Target, an RNA-binding protein from Oceanispirochaeta: MMNMSLLWKGVCSMSETTVQDVYLGNLSYDISDEDLYEILEQFGPVTDVNHIQKKGIAYVKFAQEEDAEMAIKSLEGVPFLGRKLIMDWAKPKKMSTRK

Starting binder, a 126-residue nanobody (VHH): QVQLVESGGGLVQAGGSLRLSCAASGRTYLVFIVGWFRQAPGKEREIVGAINLDSGNTYYADSVRGRVTISRDYAQNTVYLQMNSLKPEDTAVYYCAASSWVNLAYAPNEGIYKYWGQGTQVTVSS

The predicted pose of the binder on its target:
């Protein structure tokens, strides 16, 4: 039945244009993963932090999308170690079989 | 990670003024809200007020509104509690506390404060 694929696609629609990860940029190189958890968990459980320290960026997963939305709204532009935090939904990955 | 030390407590006559200091050291970049709390003998600890270190916005409990001012000195990593028109019911141990939370609406909730000072005694005599 084609409806099973449509139901699964309905669940997947949140991954094409709605990014599950949150992007953090303009981070000082002195920021640790523990620091990121401490400031982010005020909005709800954080399930993963992918911190690319040498680029001053991180990708963060919240357990709940509404918590992520609140975090972006609350923290975007807030100074953190003298640098204004850049915070937004991460760009969607292309859905491709690229090699 | 963050250490807080209160100072400036002491004995003061009713109607007098006193300024408390909260000096922060360590990883102070984790601190966005500093709250002042007090606990009188036999009473629950209560918020006095708080400041958001980024915006400078302040919150004051109704019991002290108009009589206290919280300010900050970035150069010294220090937050001050100025108390005026002191009353005997202001007698308490005063604590500063620090939080990585950013929304000042939560300032009265002790649960947001990860770091606490040891407290400083204020005694207001009649």
């Amino acid at each position: 039945m084609m409806n099973m694929s449509l139901l699964w696609k309905g669940v997947c629609s949140m991954s094409e244009t709605t990014v599950q990860d949150v992007y953090l940029g303009n981070l000082s190189y002195d920021i640790s993963d523990e620091d990121l958890y401490e400031i982010l968990e005020q909005f709800g459980p954080v399930t993963d932090v992918n911190h690319i320290q040498k680029k001053g960026i991180a990708y963060v997963k919240f357990a709940q999308e509404e918590d992520a939305e609140m975090a972006i709204k609350s923290l975007e532009g807030v100074p953190f170690l003298g640098r204004k935090l850049i915070m937004d939904w991460a760009k969607p990955k292309k859905m491709s079989t690229r090699k | 990670q963050v250490q807080l030390v209160e100072s400036g407590g002491g004995l003061v006559q009713a109607g007098g003024s006193l300024r408390l200091s909260c000096a922060a050291s360590g990883r102070t970049y984790l601190v966005f809200i500093v709250g002042w709390f007090r606990q009188a003998p036999g009473k629950e600890r209560e918020i006095v007020g708080a400041i958001n270190l980024d915006s400078g916005n302040t919150y004051y409990a109704d019991s002290v509104r108009g009589r206290v001012t919280i300010s900050r000195d970035y150069a010294q990593n220090t937050v001050y509690l100025q108390m005026n028109s002191l009353k005997p019911e202001d007698t308490a141990v005063y604590y500063c506390a620090a939080s990585s939370w950013v929304n000042l609406a939560y300032a009265p909730n002790e649960g947001i404060y990860k770091y606490w000072g040891q407290g400083t005694q204020v005694t207001v005599s009649s």

The site combines helical target residues (D35, E38, I39, Q42, F43, S74, L75) with a strand (V78, P79, F80) and loop residues (D30, I31, S32, L81). The nanobody approaches it with R27, Y29, L30 and F32 in CDR1, D54 in CDR2, and S100, W101, V102, K114 and Y115 in CDR3. Both chains are numbered sequentially, without an antibody numbering scheme.

Every structure and binding outcome here is computed rather than measured. All mutations are in the nanobody, and each mutant is made from and compared with the current lead, initially the starting design.

## Mutant 1: S100L

S100 in CDR3 hydrogen-bonds to the backbone of target E38, while its own backbone bonds to target Q42. With leucine here, the nanobody is expected to be a much weaker binder. No reliable binding pose emerges. Leucine lacks the hydroxyl and is probably too bulky for a position so close to the helix.

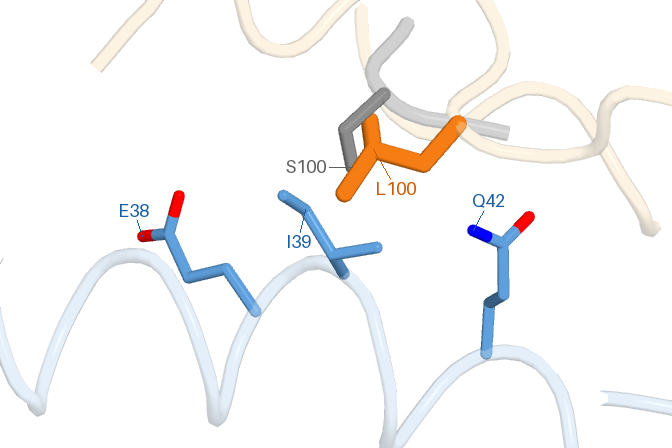
S100L beside target E38, I39 and Q42, with the old side chain in gray, the new one in orange and target residues in blue. Throughout, dashed lines are the polar contacts of just the one model drawn; the description keeps to bonds found in a majority of the models.

## Mutant 2: S100I

Isoleucine replaces the same serine, which faces target E38 and Q42. This mutant is also expected to be a much weaker binder. Its placement on the target is uncertain. A different branching pattern does not help, suggesting that added bulk or the missing hydroxyl is the problem.

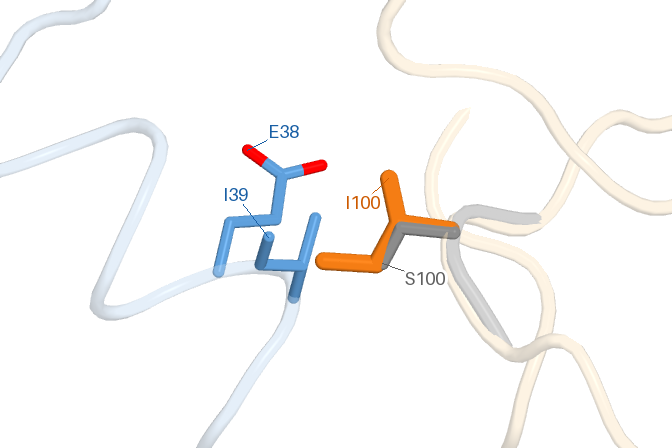
S100I, laid onto the earlier design's pose, near target E38 and I39.

## Mutant 3: F32A/W101Y

F32 in CDR1 rests on target V78 and F80, and W101 in CDR3 lies against target Q42. The double mutant is expected to be a weaker binder. A32 makes no consistent contact, Y101 still meets Q42, and binder L30 picks up target E38. Loss of the ring over the hydrophobic strand is a plausible cause, although this mutant cannot separate the two changes.

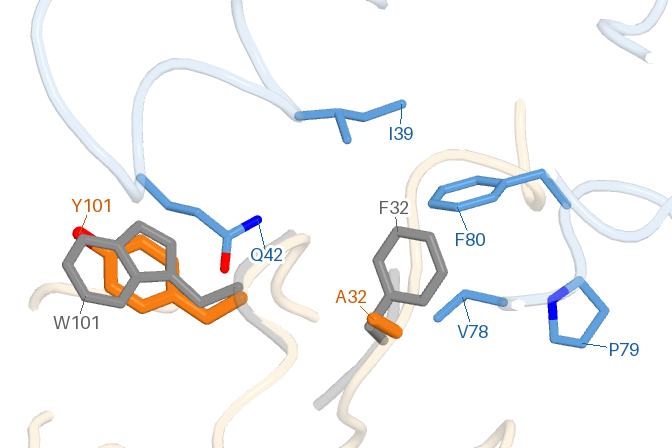
F32A/W101Y with target I39, Q42, V78, P79 and F80.

## Mutant 4: Y29F/W101Y

Y29 in CDR1 hydrogen-bonds to target D35 and packs against D35, F80 and L81, while W101 contacts target Q42. The pair is expected to make a stronger binder and becomes the current lead. F29 keeps the packing without the hydrogen bond, and Y101 stays on Q42. The ring at 29 therefore seems to matter more than its hydroxyl, though neither mutation can be credited alone. Because W101Y is tolerated here, F32A is the likelier liability in mutant 3.

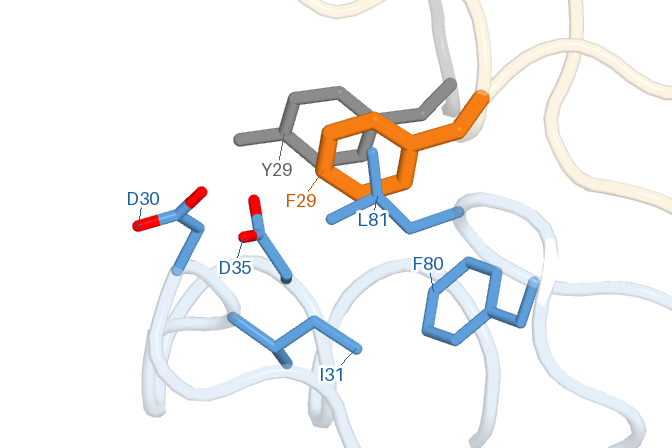
Y29F among target D30, I31, D35, F80 and L81.

## Mutant 5: L30V

Binder L30 in CDR1 sits against the target helix at D35, E38 and I39. Shortening it to valine yields what is expected to be a stronger binder, and L30V joins the current lead. V30 touches the same residues. Binder Q1 gains hydrogen bonds to target D35 and E38, and the S100 hydrogen bond moves from the backbone of E38 to its side chain. The compact valine may let the nanobody settle more comfortably against the helix.

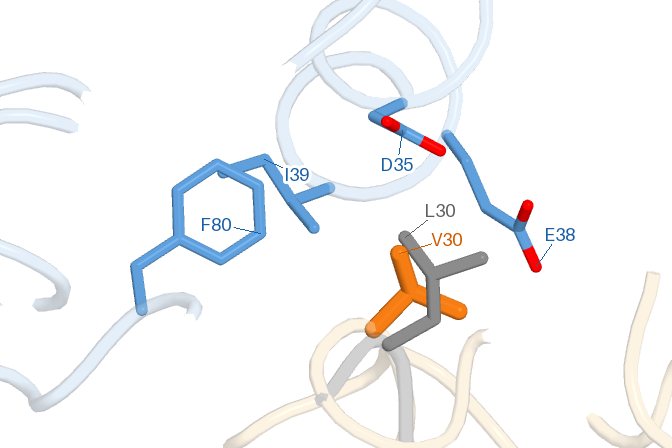
L30V next to target D35, E38, I39 and F80.

## Mutant 6: D54N

D54 in CDR2 only grazes target V78 and P79 in the current lead. The asparagine mutant is expected to be an equally good binder, or nearly so, and is not retained. N54 packs against P79. Charge appears to matter little at this edge of the site, where the neighboring target side chains are nonpolar.

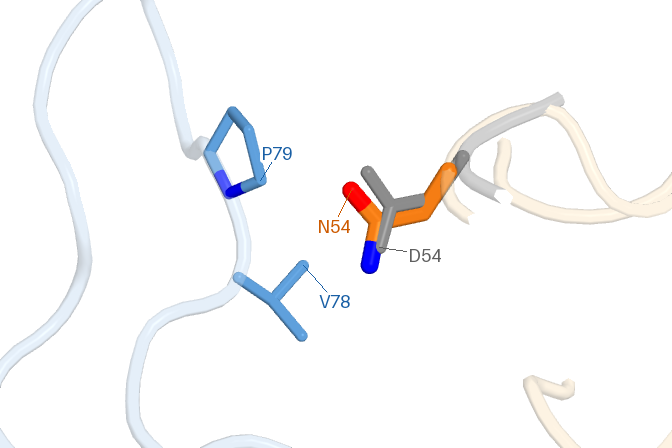
D54N alongside target V78 and P79.

## Mutant 7: Y115H

Y115 in CDR3 both hydrogen-bonds to target E38 and packs against it. Histidine is expected to make a much weaker binder. H115 keeps a hydrogen bond but loses the packing. Binder Q1 also loses its bonds to target D35 and E38, and F32 no longer touches target I39. The larger tyrosine may support the seating of the wider interface, which a hydrogen bond alone does not preserve.

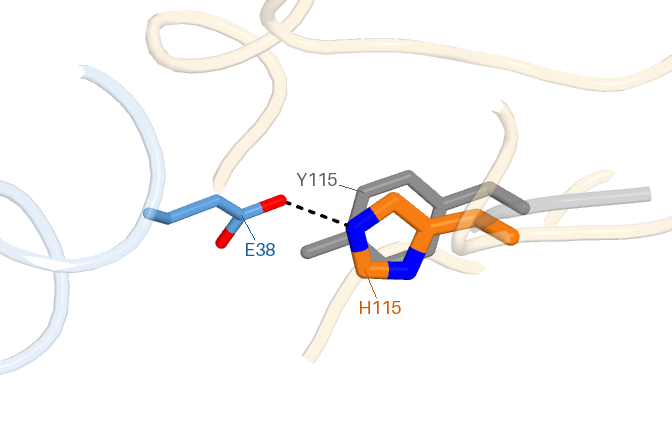
Y115H facing target E38.

## Mutant 8: F32L

In the current lead, F32 reaches target I39 on the helix and V78 on the strand. A much weaker binder is expected from the change to leucine. L32 touches only V78, the Q1 hydrogen bonds disappear, and S100 returns to bonding with the backbone of target E38. Hydrophobicity alone seems insufficient, and the length and flat face of an aromatic ring probably fit this surface better.

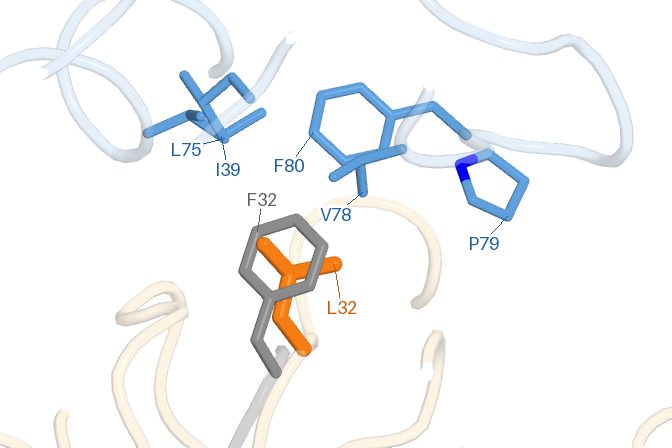
F32L with target I39, L75, V78, P79 and F80.

## Mutant 9: Y101R

Y101, carried forward from mutant 4, lies against target Q42. Arginine in its place is expected to give a much weaker binder. The complex cannot be modelled with confidence. A flexible, charged side chain may be a poor substitute for a ring resting on the neutral glutamine.

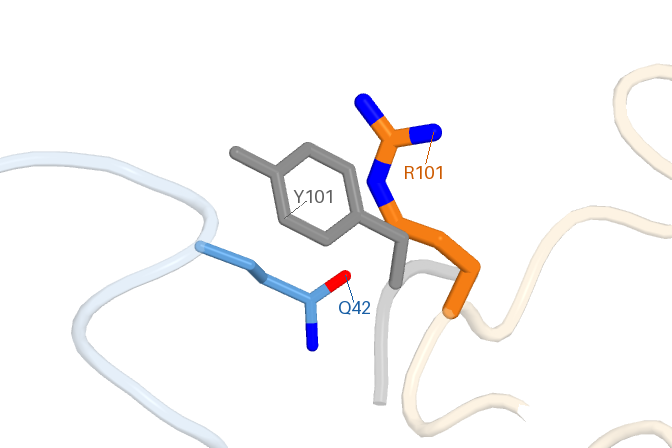
Y101R near target Q42.

## Mutant 10: V30N/F32E

Binder V30 packs against target D35, E38 and I39, and F32 against target I39 and V78. Together these mutations are expected to produce a much weaker binder. No dependable pose is found. Both put polar groups against partly hydrophobic surface, and the glutamate adds negative charge to an already acidic site, but their individual effects are unresolved.

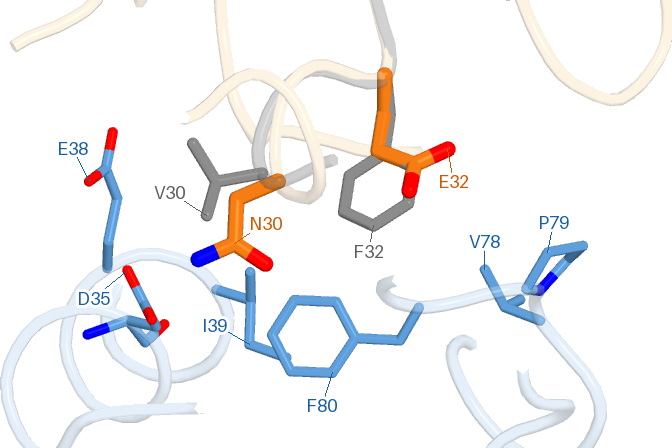
V30N/F32E, laid onto the earlier design's pose, with target D35, E38, I39, V78, P79 and F80.

## Mutant 11: F29I/V102M

F29 nestles among target I31, D35, F80 and L81, while the backbone of V102 in CDR3 hydrogen-bonds to target Q42. This combination is expected to be a much weaker binder than the current lead. Its pose is too uncertain to assign contacts. Isoleucine may cover the hydrophobic patch less well than a ring, or the longer methionine may disturb CDR3 near Q42.

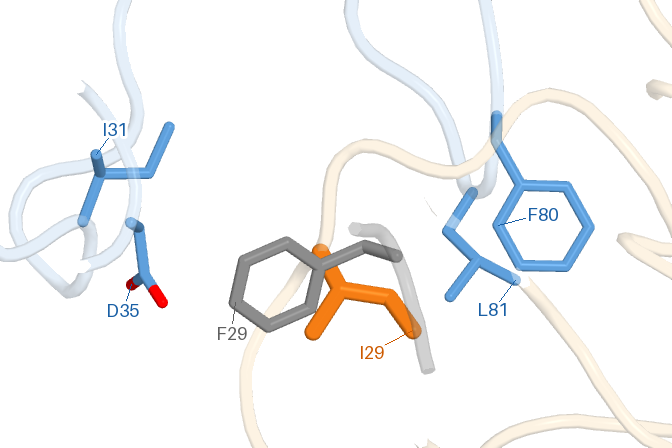
F29I surrounded by target I31, D35, F80 and L81.

## Mutant 12: S100T

In the current lead, S100 hydrogen-bonds to and packs against target E38, and its backbone bonds to target Q42. The threonine mutant is expected to be a weaker binder. T100 retains the packing and the Q42 bond but bonds to the backbone of E38 instead of its side chain, and the Q1 hydrogen bonds are lost. The penalty is milder than those of leucine and isoleucine in the starting design. This fits a tight position that favors a hydroxyl and has little room even for an extra methyl group.

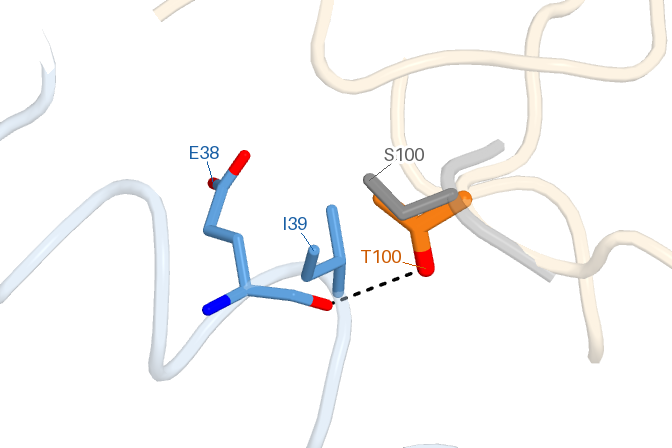
S100T beside target E38 and I39.

## Mutant 13: F32Y

Tyrosine replaces F32, whose ring contacts target I39 and V78. The result is expected to be a stronger binder and becomes the current lead. Y32 stays on V78 and forms a hydrogen bond to the backbone of target P79, although the I39 contact is gone. Tyrosine keeps the ring that alanine, leucine and glutamate lack, and its hydroxyl probably helps by engaging an exposed carbonyl on the strand.

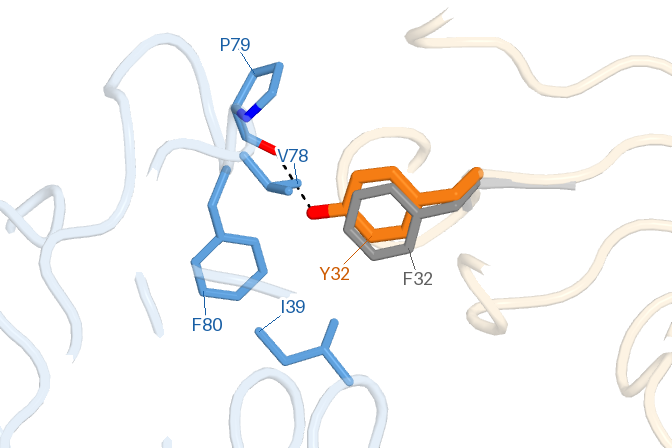
F32Y with target I39, V78, P79 and F80.

## Mutant 14: R27G/Y115W

R27 in CDR1 forms a salt bridge with target D35 and a hydrogen bond to the backbone of target D30. Y115 bonds to and rests against target E38. With both replaced, the nanobody is expected to be a much weaker binder. No convincing pose remains. Glycine cannot make the salt bridge, and tryptophan trades the hydroxyl for extra bulk, so either mutation or both could be responsible.

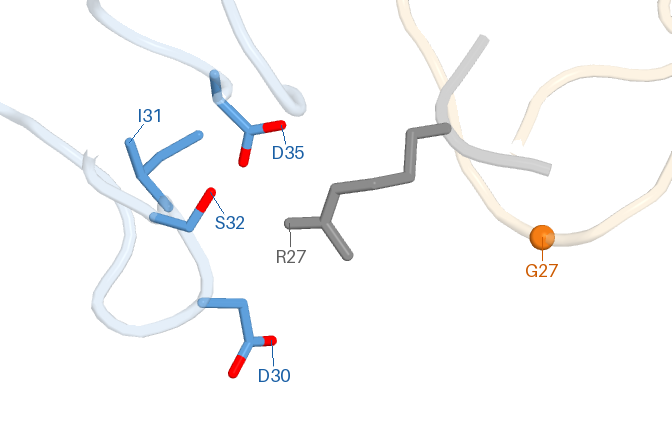
R27G, laid onto the earlier design's pose, near target D30, I31, S32 and D35.

## Mutant 15: Y101E

Glutamate replaces Y101, the ring lying on target Q42. The expectation is a much weaker binder. As with arginine, the nanobody cannot be placed reliably. Since both charges fare badly, loss of the neutral aromatic surface is a likelier explanation than the sign of the charge.

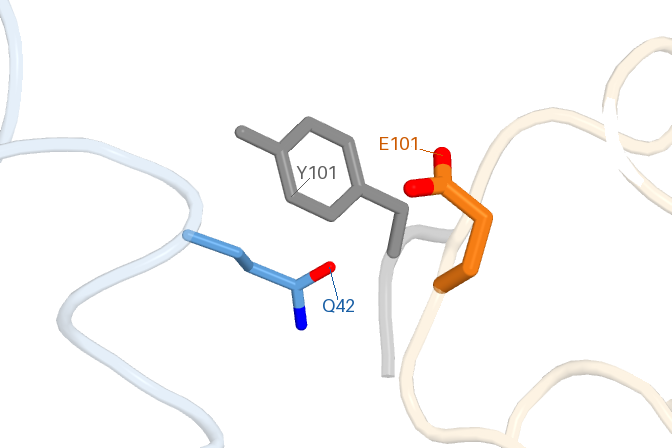
Y101E near target Q42.

## Mutant 16: K114R

K114 in CDR3 forms a salt bridge with target E38. The arginine mutant is expected to be neither a stronger nor a weaker binder to any clear degree, so lysine stays. R114 preserves the salt bridge and adds packing against E38. The shared positive charge probably matters more than the shape of the side chain.

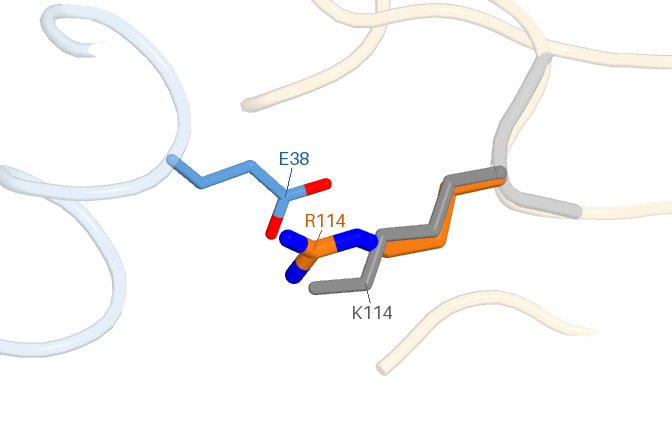
K114R facing target E38.

## Mutant 17: Y101N

Asparagine replaces Y101 at its contact with target Q42. This mutant is expected to be a weaker binder and is not retained. N101 only brushes Q42. It costs less than arginine or glutamate, suggesting that a neutral residue is better tolerated here but that a short one cannot replace the ring's packing.

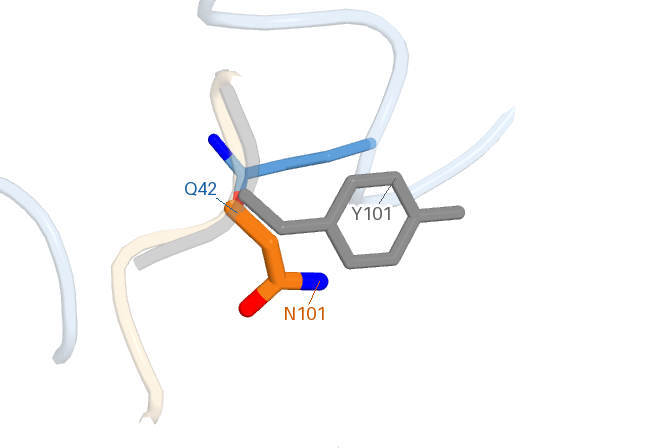
Y101N beside target Q42.

## The resulting design

The best design overall is mutant 13, which carries Y29F/L30V/F32Y/W101Y. It has a confidently predicted interface and is expected to be a much stronger binder than the starting nanobody.

Its sequence: QVQLVESGGGLVQAGGSLRLSCAASGRTFVVYIVGWFRQAPGKEREIVGAINLDSGNTYYADSVRGRVTISRDYAQNTVYLQMNSLKPEDTAVYYCAASSYVNLAYAPNEGIYKYWGQGTQVTVSS

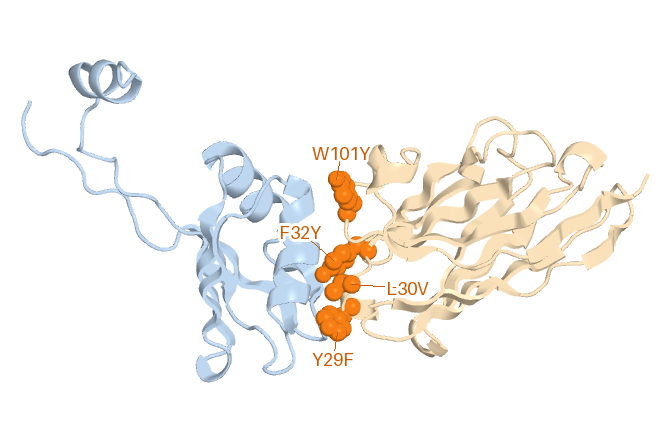
The whole final complex, with the target in pale blue, the binder in pale orange and the side chains that differ from the start as orange spheres.

The predictions favor a binder that covers the target's hydrophobic patches with rings and meets its acidic helix with positive or hydroxyl-bearing side chains. In CDR1, this means phenylalanine at 29 against target I31, F80 and L81, a compact valine at 30 against the helix, and tyrosine at 32 to cover target V78 and bond to the P79 backbone. R27 pairs with target D35, although its contribution is not tested alone.

In CDR3, the predictions favor a small serine at 100 and an aromatic ring at 101, with the backbones of S100 and V102 bonding to target Q42. Target E38 is best met by tyrosine at 115 and either lysine or arginine at 114. CDR2 position 54 accepts aspartate or asparagine about equally.

The changes to avoid, on these predictions, are added bulk at 100, a non-aromatic residue at 32, charged or short side chains at 101, and histidine at 115. The pairs V30N/F32E, F29I/V102M and R27G/Y115W are also disfavored, though the share of each mutation is unknown.